# Fitting a helical minibinder to a MarR family regulator

The surface covered by this binder is mostly helical, with small alanines and serines set among charged side chains and a short loop carrying a phenylalanine and a proline. It belongs to a MarR family DNA-binding transcriptional regulator from Pseudomonadota.

Target sequence: METLAFSLMDVASLLEKRFDRSLSAVRGVSLGEYRLLRSLSAFPQARATRVDLARAVGLTPSAVTRALKPLEKLGFVTTEKSDRDARQSLAKLAPAGETLLSDAAGVVADVAAGLPQTTVTVEQLDALYRGLGGQSRQKSEVAA

Starting binder, 78 residues: SNKEEERDKLQNLLYEINLEDLNTTAEYYQEIAQVRKNSKDPAAAERKIAELRAQLAAKKEKFAKKKAVVEEKLAALQ

Modelled complex:
């Protein structure tokens, strides 16, 4: 199990470098920034607390706060106070951030299309993710 | 409260539907990119790409219907 875990970490590092290089060269964003904004866009109204966003992307809340600062400065994210609890602040995807995600999606697709073929499936990785305590990604039901 | 718990469940479900939508879109974009990269016949490639775009549009309509059901339930918890 130790050899498998370190191998997965090494593969993830190589994938990150490949995507990051292309995103930076073409759109001037890191893979980490892209993934953070993409996760934010999936929240209702594209708004989330930093704690909820951190849980979704596997970072600490302080790491999310640090990552969001340059994105706010560039106008991709704004900060709002929660309607339910004024002590909570919400990160919200701004229109410029939506445009960036749309523009970057093609770059990500091109990089992904050039990856070597593999027998590793999303289902295998998702099973490991859940076994490590990740939140469920499978859809158990539609509320009906 | 029970309403707050149910609201949180529905918002979480909406997040997961949104994420599935994004992932499905990404898979189709990757396939389209691969068709363009690998094809020797531009006319055949364009036909395949049109097919993939139609399949994605149908899936996006299904996602929109799922989201609408969840949003209706959220509105009812008002």
């Amino acid at each position: 199990m130790e050899t498998l875990a370190f191998s997965l970490m090494d593969v993830a590092s190589l994938l990150e470098k490949r995507f990051d290089r292309s995103l930076s060269a073409v759109r001037g964003v890191s893979l980490g920034e892209y993934r953070l904004l993409r996760s934010l866009s999936a929240f209702p109204q594209a708004r989330a607390t930093r704690v909820d966003l951190a849980r979704a992307v596997g970072l600490t809340p302080s790491a999310v706060t640090r990552a969001l600062k340059p994105l706010e400065k560039l106008g991709f994210v704004t900060t709002e106070k929660s309607d339910r609890d004024a002590r909570q602040s919400l990160a919200k995807l701004a229109p410029a951030g939506e445009t960036l995600l749309s523009d970057a999606a093609g770059v990500v697709a091109d990089v992904a299309a050039g990856l070597p073929q593999t027998t590793v499936t999303v289902e295998q990785l998702d099973a490991l993710y859940r076994g490590l305590g990740g939140q469920s990604r499978q859809k158990s039901e539609v509320a009906a | 409260s029970n309403k707050e718990e149910e609201r949180d469940k529905l918002q979480n479900l909406l997040y997961e539907i949104n994420l599935e939508d994004l992932n499905t879109t990404a898979e189709y974009y990757q396939e389209i990119a691969q068709v363009r990269k690998n094809s020797k016949d531009p006319a055949a490639a364009e036909r395949k790409i049109a097919e993939l775009r139609a399949q994605l549009a149908a899936k996006k309509e299904k996602f929109a219907k799922k989201k609408a059901v969840v949003e209706e339930k959220l509105a009812a918890l008002q």

All structures and binding outcomes here are computed, not measured. Each step makes replacements in the working design, the best binder so far, and is compared with it. Residues belong to the binder unless marked as the target's.

## Step 1: L10->M + L22->F

What happens when two leucines in the first helix become methionine and phenylalanine?

Result: Predicted affinity is much lower. Position 10 has no steady target contact either way. L22 packs against target R38 and hydrogen-bonds to it through its own backbone. F22 loses that bond and spreads across target Y34, R38, L101 and A105, while Y29 leaves target A105. The ring may be competing with Y29 for space.

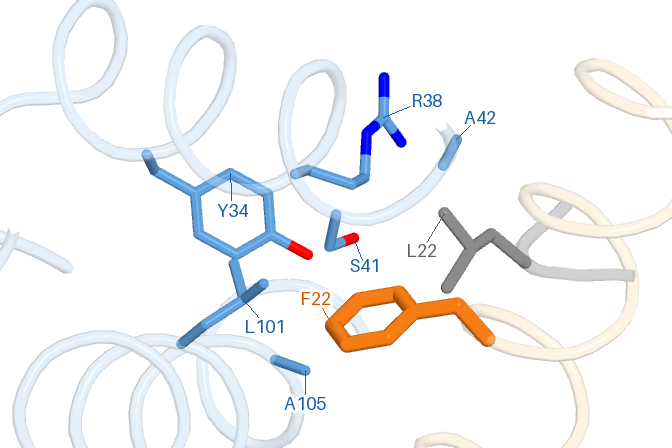
L22->F near target Y34, R38, L101 and A105, with the old side chain gray, the new one orange and target residues blue. Dashes in these pictures mark polar contacts in a single prediction; some don't hold up in repeat predictions, and the text doesn't count them.

## Step 2: E16->L + E20->Q + L22->F

How does the same phenylalanine fare alongside the removal of two negative charges?

Result: The variant ranks far lower. E16 and E20 only graze target Q138 and K139, and their replacements make no steady contact. The pose shifts, and again F22 reaches target A105 while Y29 loses it, consistent with crowding.

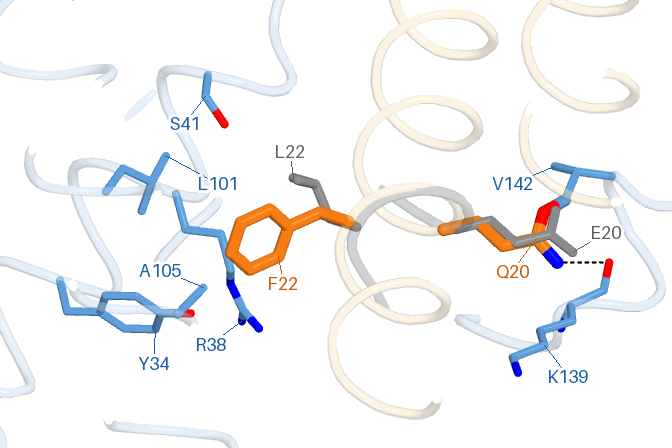
L22->F and E20->Q with target Y34, R38, A105 and K139.

## Step 3: Q11->D + A33->S + V69->E

What do two new acids and a serine do?

Result: Computed binding is about the same. D11 rests on target P44 as Q11 does, and position 69, in the second helix, has no steady contact. S33 hydrogen-bonds to target D110, K37 bonds to that residue's backbone, and D8 gains a salt bridge to target R84. Exposed polar contacts may earn little because water is already a good partner. The starting binder remains the working design.

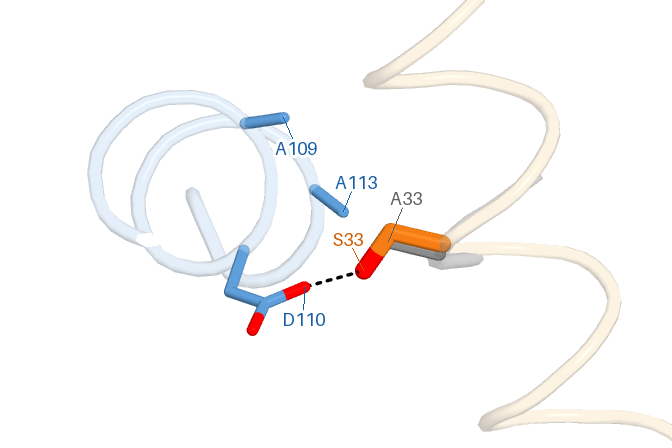
A33->S beside target A109, D110 and A113.

## Step 4: Y15->F + N18->S

What follows from removing a hydroxyl and shortening a polar side chain?

Result: The pair is predicted to diminish binding sharply, and the variant cannot be placed reliably. In the working design, Y15 hydrogen-bonds to target S39 and lies against target A42 and F43, while N18 bonds to the backbone of target A42. Phenylalanine lacks the hydroxyl and serine has less reach, so either could remove an anchor.

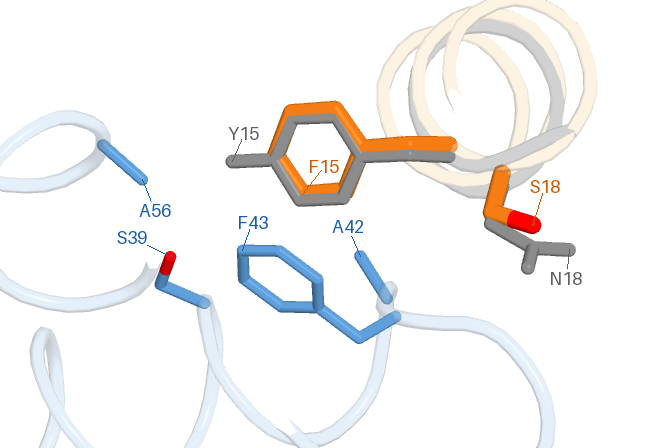
Y15->F and N18->S overlaid on the working design's pose, near target S39, A42 and F43.

## Step 5: Y29->D + Q30->I

How does the binder respond to aspartate and isoleucine at adjacent positions?

Result: The modelled interface improves. D29 gives up the tyrosine's contact with target A105 and only brushes target A109. I30 keeps the glutamine's contacts with target A112 and A113 and extends to target A109. A nonpolar side chain plausibly suits these alanines better than an amide, though the replacements are not tested separately. Both enter the working design.

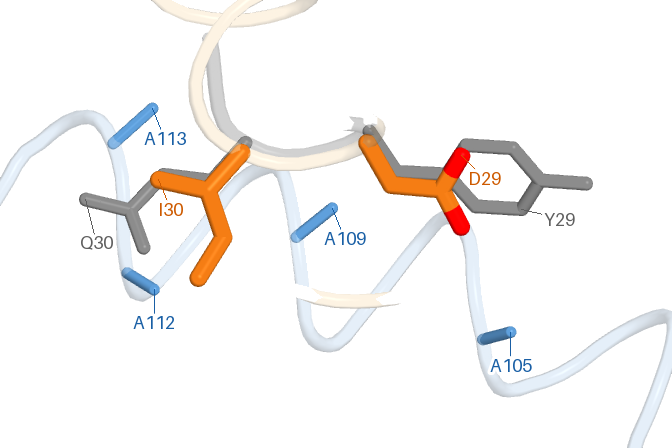
Y29->D and Q30->I facing target A105, A109, A112 and A113.

## Step 6: N12->K + K48->R

Does a lysine in the first helix plus an arginine in the second make a difference?

Result: The ranking is essentially unchanged, and neither is kept. Position 12 has no steady contact before or after. R48, unlike the lysine, hydrogen-bonds to the backbone of target A143, and N23 picks up target Q138. Both partners lie near the target's C-terminus, which may be too mobile to offer much grip.

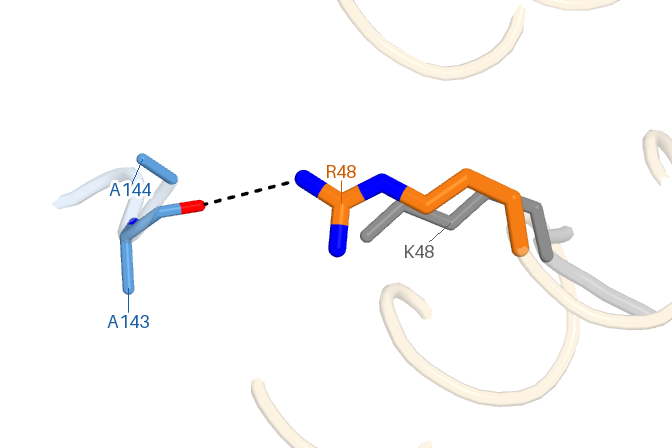
K48->R near target A143 and A144.

## Step 7: L14->V + Y15->V + E20->M

What comes of two valines and a methionine?

Result: Computed binding goes down steeply. V14 still meets target P44, V15 still meets target A42 and F43, and position 20 trades a glancing contact with target E141 for one with target K139. The pose shifts, however. The valines may cover the same partners less fully, and their branching near the backbone is less favorable in a helix.

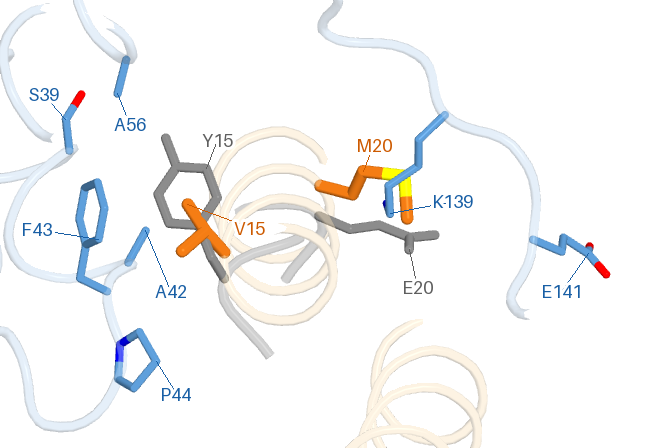
Y15->V and E20->M with target A42, F43, K139 and E141.

## Step 8: Q11->L + A26->L + K37->R

What is the effect of two leucines and an exchange of basic residues?

Result: This combination is predicted to boost binding. A26 scarcely reaches target R38, whereas L26 settles against target V108 and A109, next to the patch covered by I30. L11 gives target P44 a nonpolar partner, and position 37 moves from target D110 to target A113. Broader hydrophobic coverage is a likely explanation, but no single replacement can take the credit. All three are carried forward.

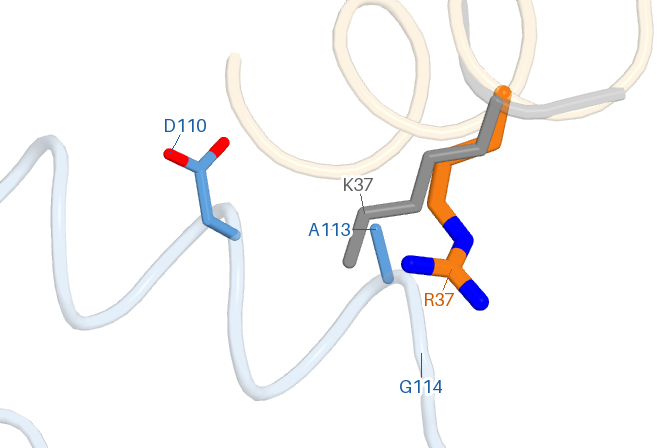
K37->R beside target D110, A113 and G114.

## Step 9: L11->Q + L22->I + I30->R

What if glutamine returns at 11, with isoleucine at 22 and arginine at 30?

Result: The modelled interface deteriorates badly. Q11 still touches target P44. I22 contacts target R38 and A42 but lacks the backbone hydrogen bond, and N23 also loses its bond to target R38. R30 lets go of target A109, and Q34 leaves target A113. Arginine may be a poor match for alanines that offer no countercharge, although the losses around target R38 could matter as much.

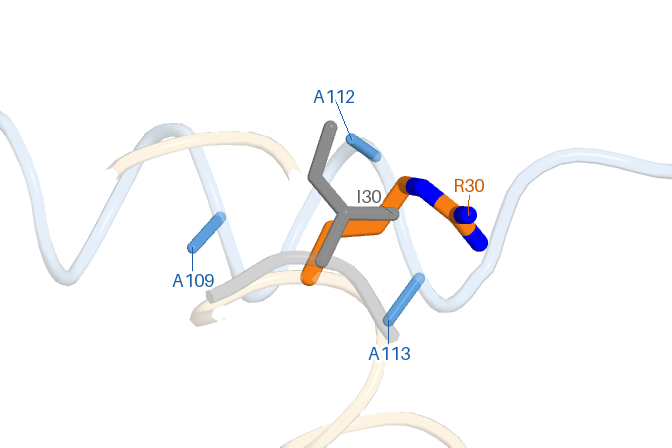
I30->R over target A109, A112 and A113.

## Step 10: R7->Y + L26->V + R37->Q

How do tyrosine and glutamine serve in place of two arginines, together with valine at 26?

Result: Predicted affinity falls a long way. Y7 keeps the contact with target R84 while removing a close pairing of positive charges, and Q37 stays on target A113. V26 loses target V108 and A109 and just skims target R38. The pose shifts, with L22 now touching target A42. Valine may be too short to span the gap that leucine fills.

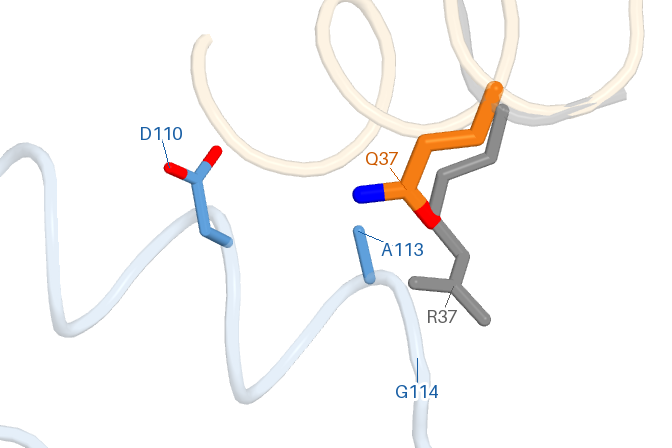
R37->Q near target D110, A113 and G114.

## Step 11: N18->D + L26->Y + R37->Q

What about tyrosine at 26, with aspartate at 18 and glutamine again at 37?

Result: The design ranks much lower, with no dependable binding pose. Aspartate cannot donate a hydrogen bond as N18 presumably does to the backbone of target A42. Tyrosine may be too bulky for the space L26 occupies on target V108 and A109, and R37, which rests on target A113, is also gone. Any of these could contribute.

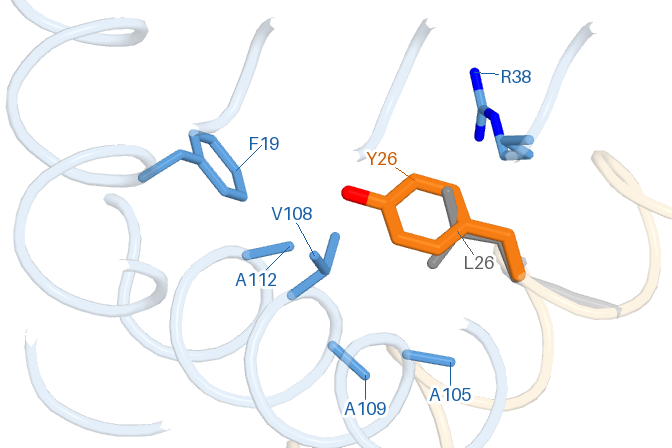
L26->Y among target F19, R38, V108 and A109.

## Step 12: R7->S + N23->S + R37->Q

Where do two serines and that same glutamine lead?

Result: Computed binding drops heavily, and the binder's placement is uncertain. The replaced residues pack on target R84 (R7), hydrogen-bond to target R38 (N23) and lie on target A113 (R37). Shorter side chains may fail to reach these partners. R37->Q has now accompanied three large losses, which makes it suspect, but it never appears alone.

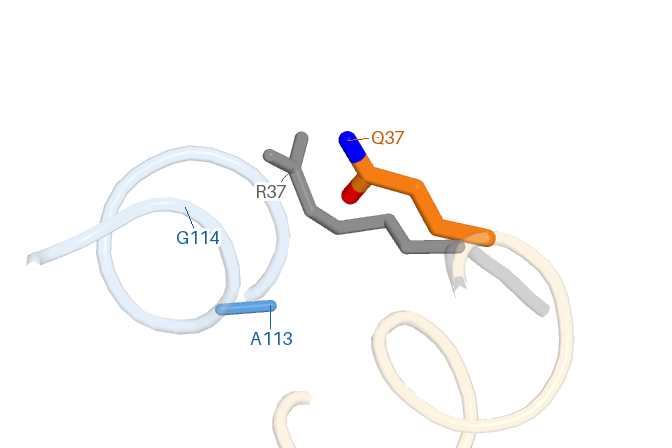
R37->Q superimposed on the working design's pose, beside target A113 and G114.

## Step 13: L14->V + Y15->V + A33->W

How does the valine pair behave with tryptophan at 33?

Result: Predicted affinity is far lower, and no trustworthy pose emerges. The valines again shrink the side chains covering target A42, F43 and P44, and V15 cannot bond to target S39. A33 sits at the fringe of target A109, D110 and A113, where tryptophan might not fit, though the valines could explain the loss without it.

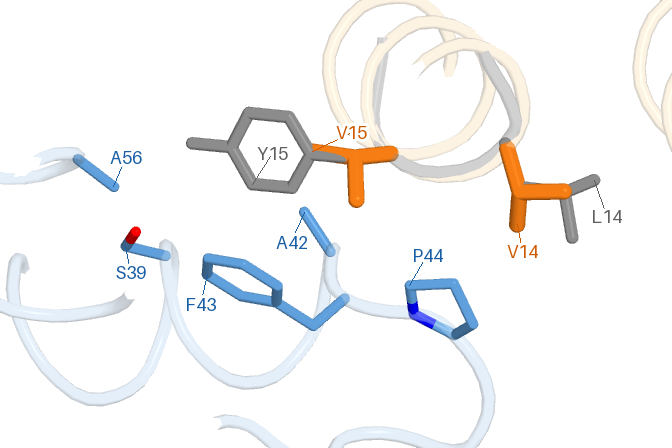
L14->V and Y15->V laid onto the working design's pose, near target S39, A42, F43 and P44.

## Step 14: L19->D + N23->Y

What happens when a leucine turns acidic and an asparagine aromatic?

Result: These replacements are predicted to diminish binding greatly. L19 packs against target A42, which D19 hardly reaches. Y23 exchanges the hydrogen bond to target R38 for faint contacts with target R38 and V122. Both positions appear to lose a well-matched partner.

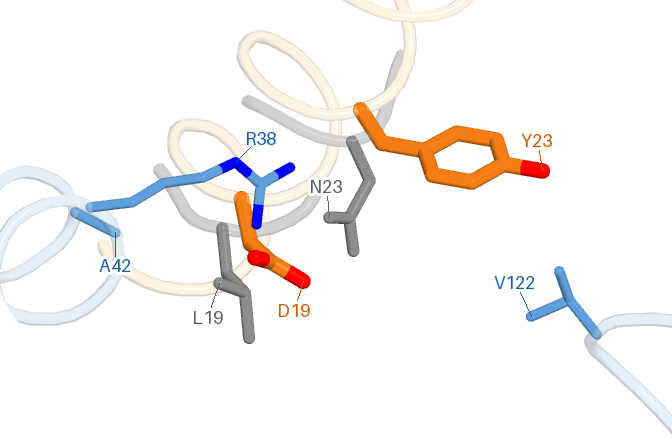
L19->D and N23->Y with target R38, A42 and V122.

## Step 15: L22->F + L26->M

How does phenylalanine at 22 do in the current design, paired with methionine at 26?

Result: Computed binding holds roughly level, so the working design stays. F22 again trades the backbone hydrogen bond for wider packing, here on target Y34, R38 and L101. M26 covers target A105, V108 and A109, and R37 gains a bond to the backbone of target D110. Unlike in steps 1 and 2, there is no Y29 to displace. That, or the flexible methionine, may explain why the ring is tolerated.

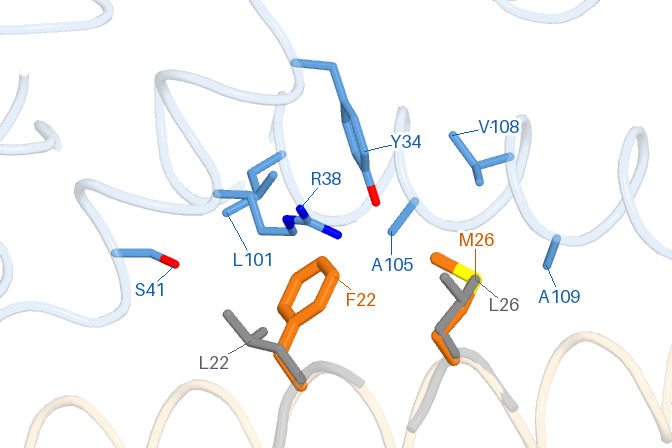
L22->F and L26->M against target Y34, R38, L101, A105, V108 and A109.

## Step 16: Y15->I + E16->Q

What does isoleucine at 15 bring, with glutamine next door?

Result: The variant ranks lower. I15 touches target F43 and P44 but loses target A42 and the hydrogen bond to target S39. Q16 adds only marginal contacts with target Q138 and S140, where E16 has no steady partner. The missing tyrosine is the likelier cause.

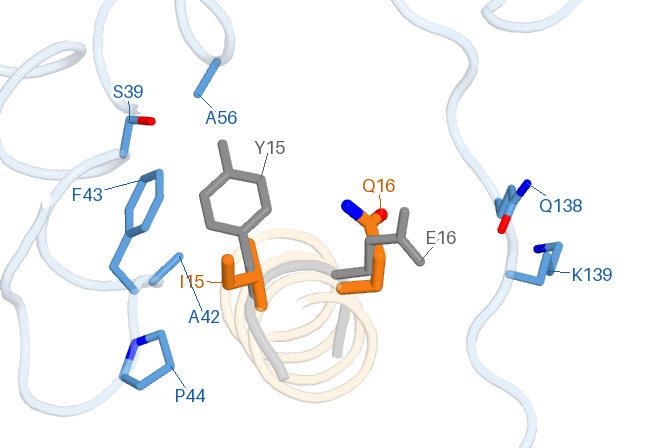
Y15->I and E16->Q near target S39, A42, F43, P44 and Q138.

## Step 17: Y15->F + E20->A + L22->K

How do phenylalanine at 15, alanine at 20 and lysine at 22 combine?

Result: The modelled interface deteriorates markedly. F15 retains target A42 and F43 but cannot bond to target S39, and A20 drops weak contacts with target K139 and S140. K22 preserves the interactions with target R38, adds packing on target S41 and A42, and hydrogen-bonds to target S41. The contacts alone do not explain so large a loss, though the absent hydroxyl and a positive charge beside target R38 may contribute.

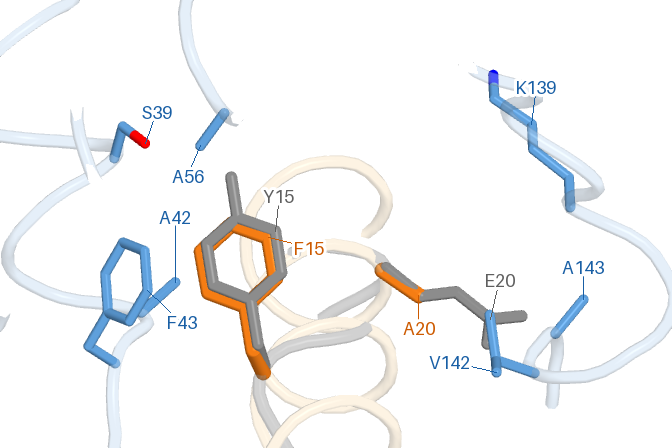
Y15->F and E20->A with target S39, A42, F43 and K139.

## The final design and what this target wants

The best design is the one from step 8, carrying Q11->L + A26->L + Y29->D + Q30->I + K37->R. It ranks higher than the start, and its interface is predicted with confidence.

Final sequence: SNKEEERDKLLNLLYEINLEDLNTTLEYDIEIAQVRRNSKDPAAAERKIAELRAQLAAKKEKFAKKKAVVEEKLAALQ

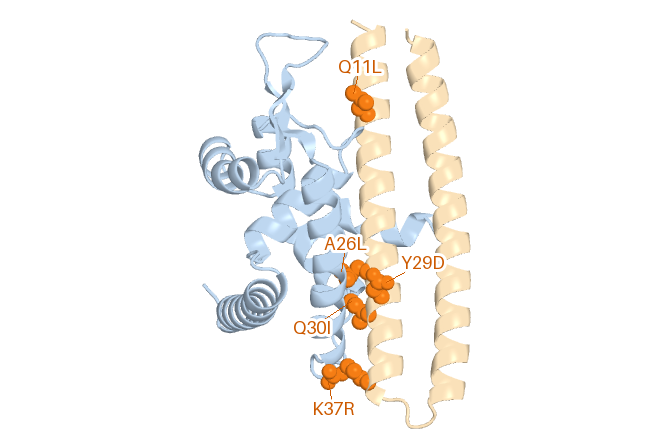
The whole final complex, with the target pale blue, the binder pale orange and side chains that differ from the start as orange spheres.

The binder's first helix carries the interface. Since replacements always come in groups, the preferences at individual positions are inferences.

Around target S39, A42, F43 and P44, the predictions favor leucines at 11, 14 and 19, asparagine at 18 to bond with the target backbone, and tyrosine at 15 for both its ring and its hydroxyl. Every variant without Y15 ranks lower. At target R38, they favor L22 and the hydrogen bond from N23, with phenylalanine at 22 tolerated only in the design that also has D29 and M26.

Along target V108, A109, A112 and A113, the predictions favor medium-sized nonpolar side chains: leucine or possibly methionine at 26, and isoleucine at 30. Q34 and R37 complete the coverage of target A113.

They argue against shortening the side chains at 14, 15, 18, 23 or 26, putting charge at 19, 22 or 30, and placing tyrosine at 23 or 26 or glutamine at 37. Extra polar contacts at the edges of the site bring no predicted gain by themselves.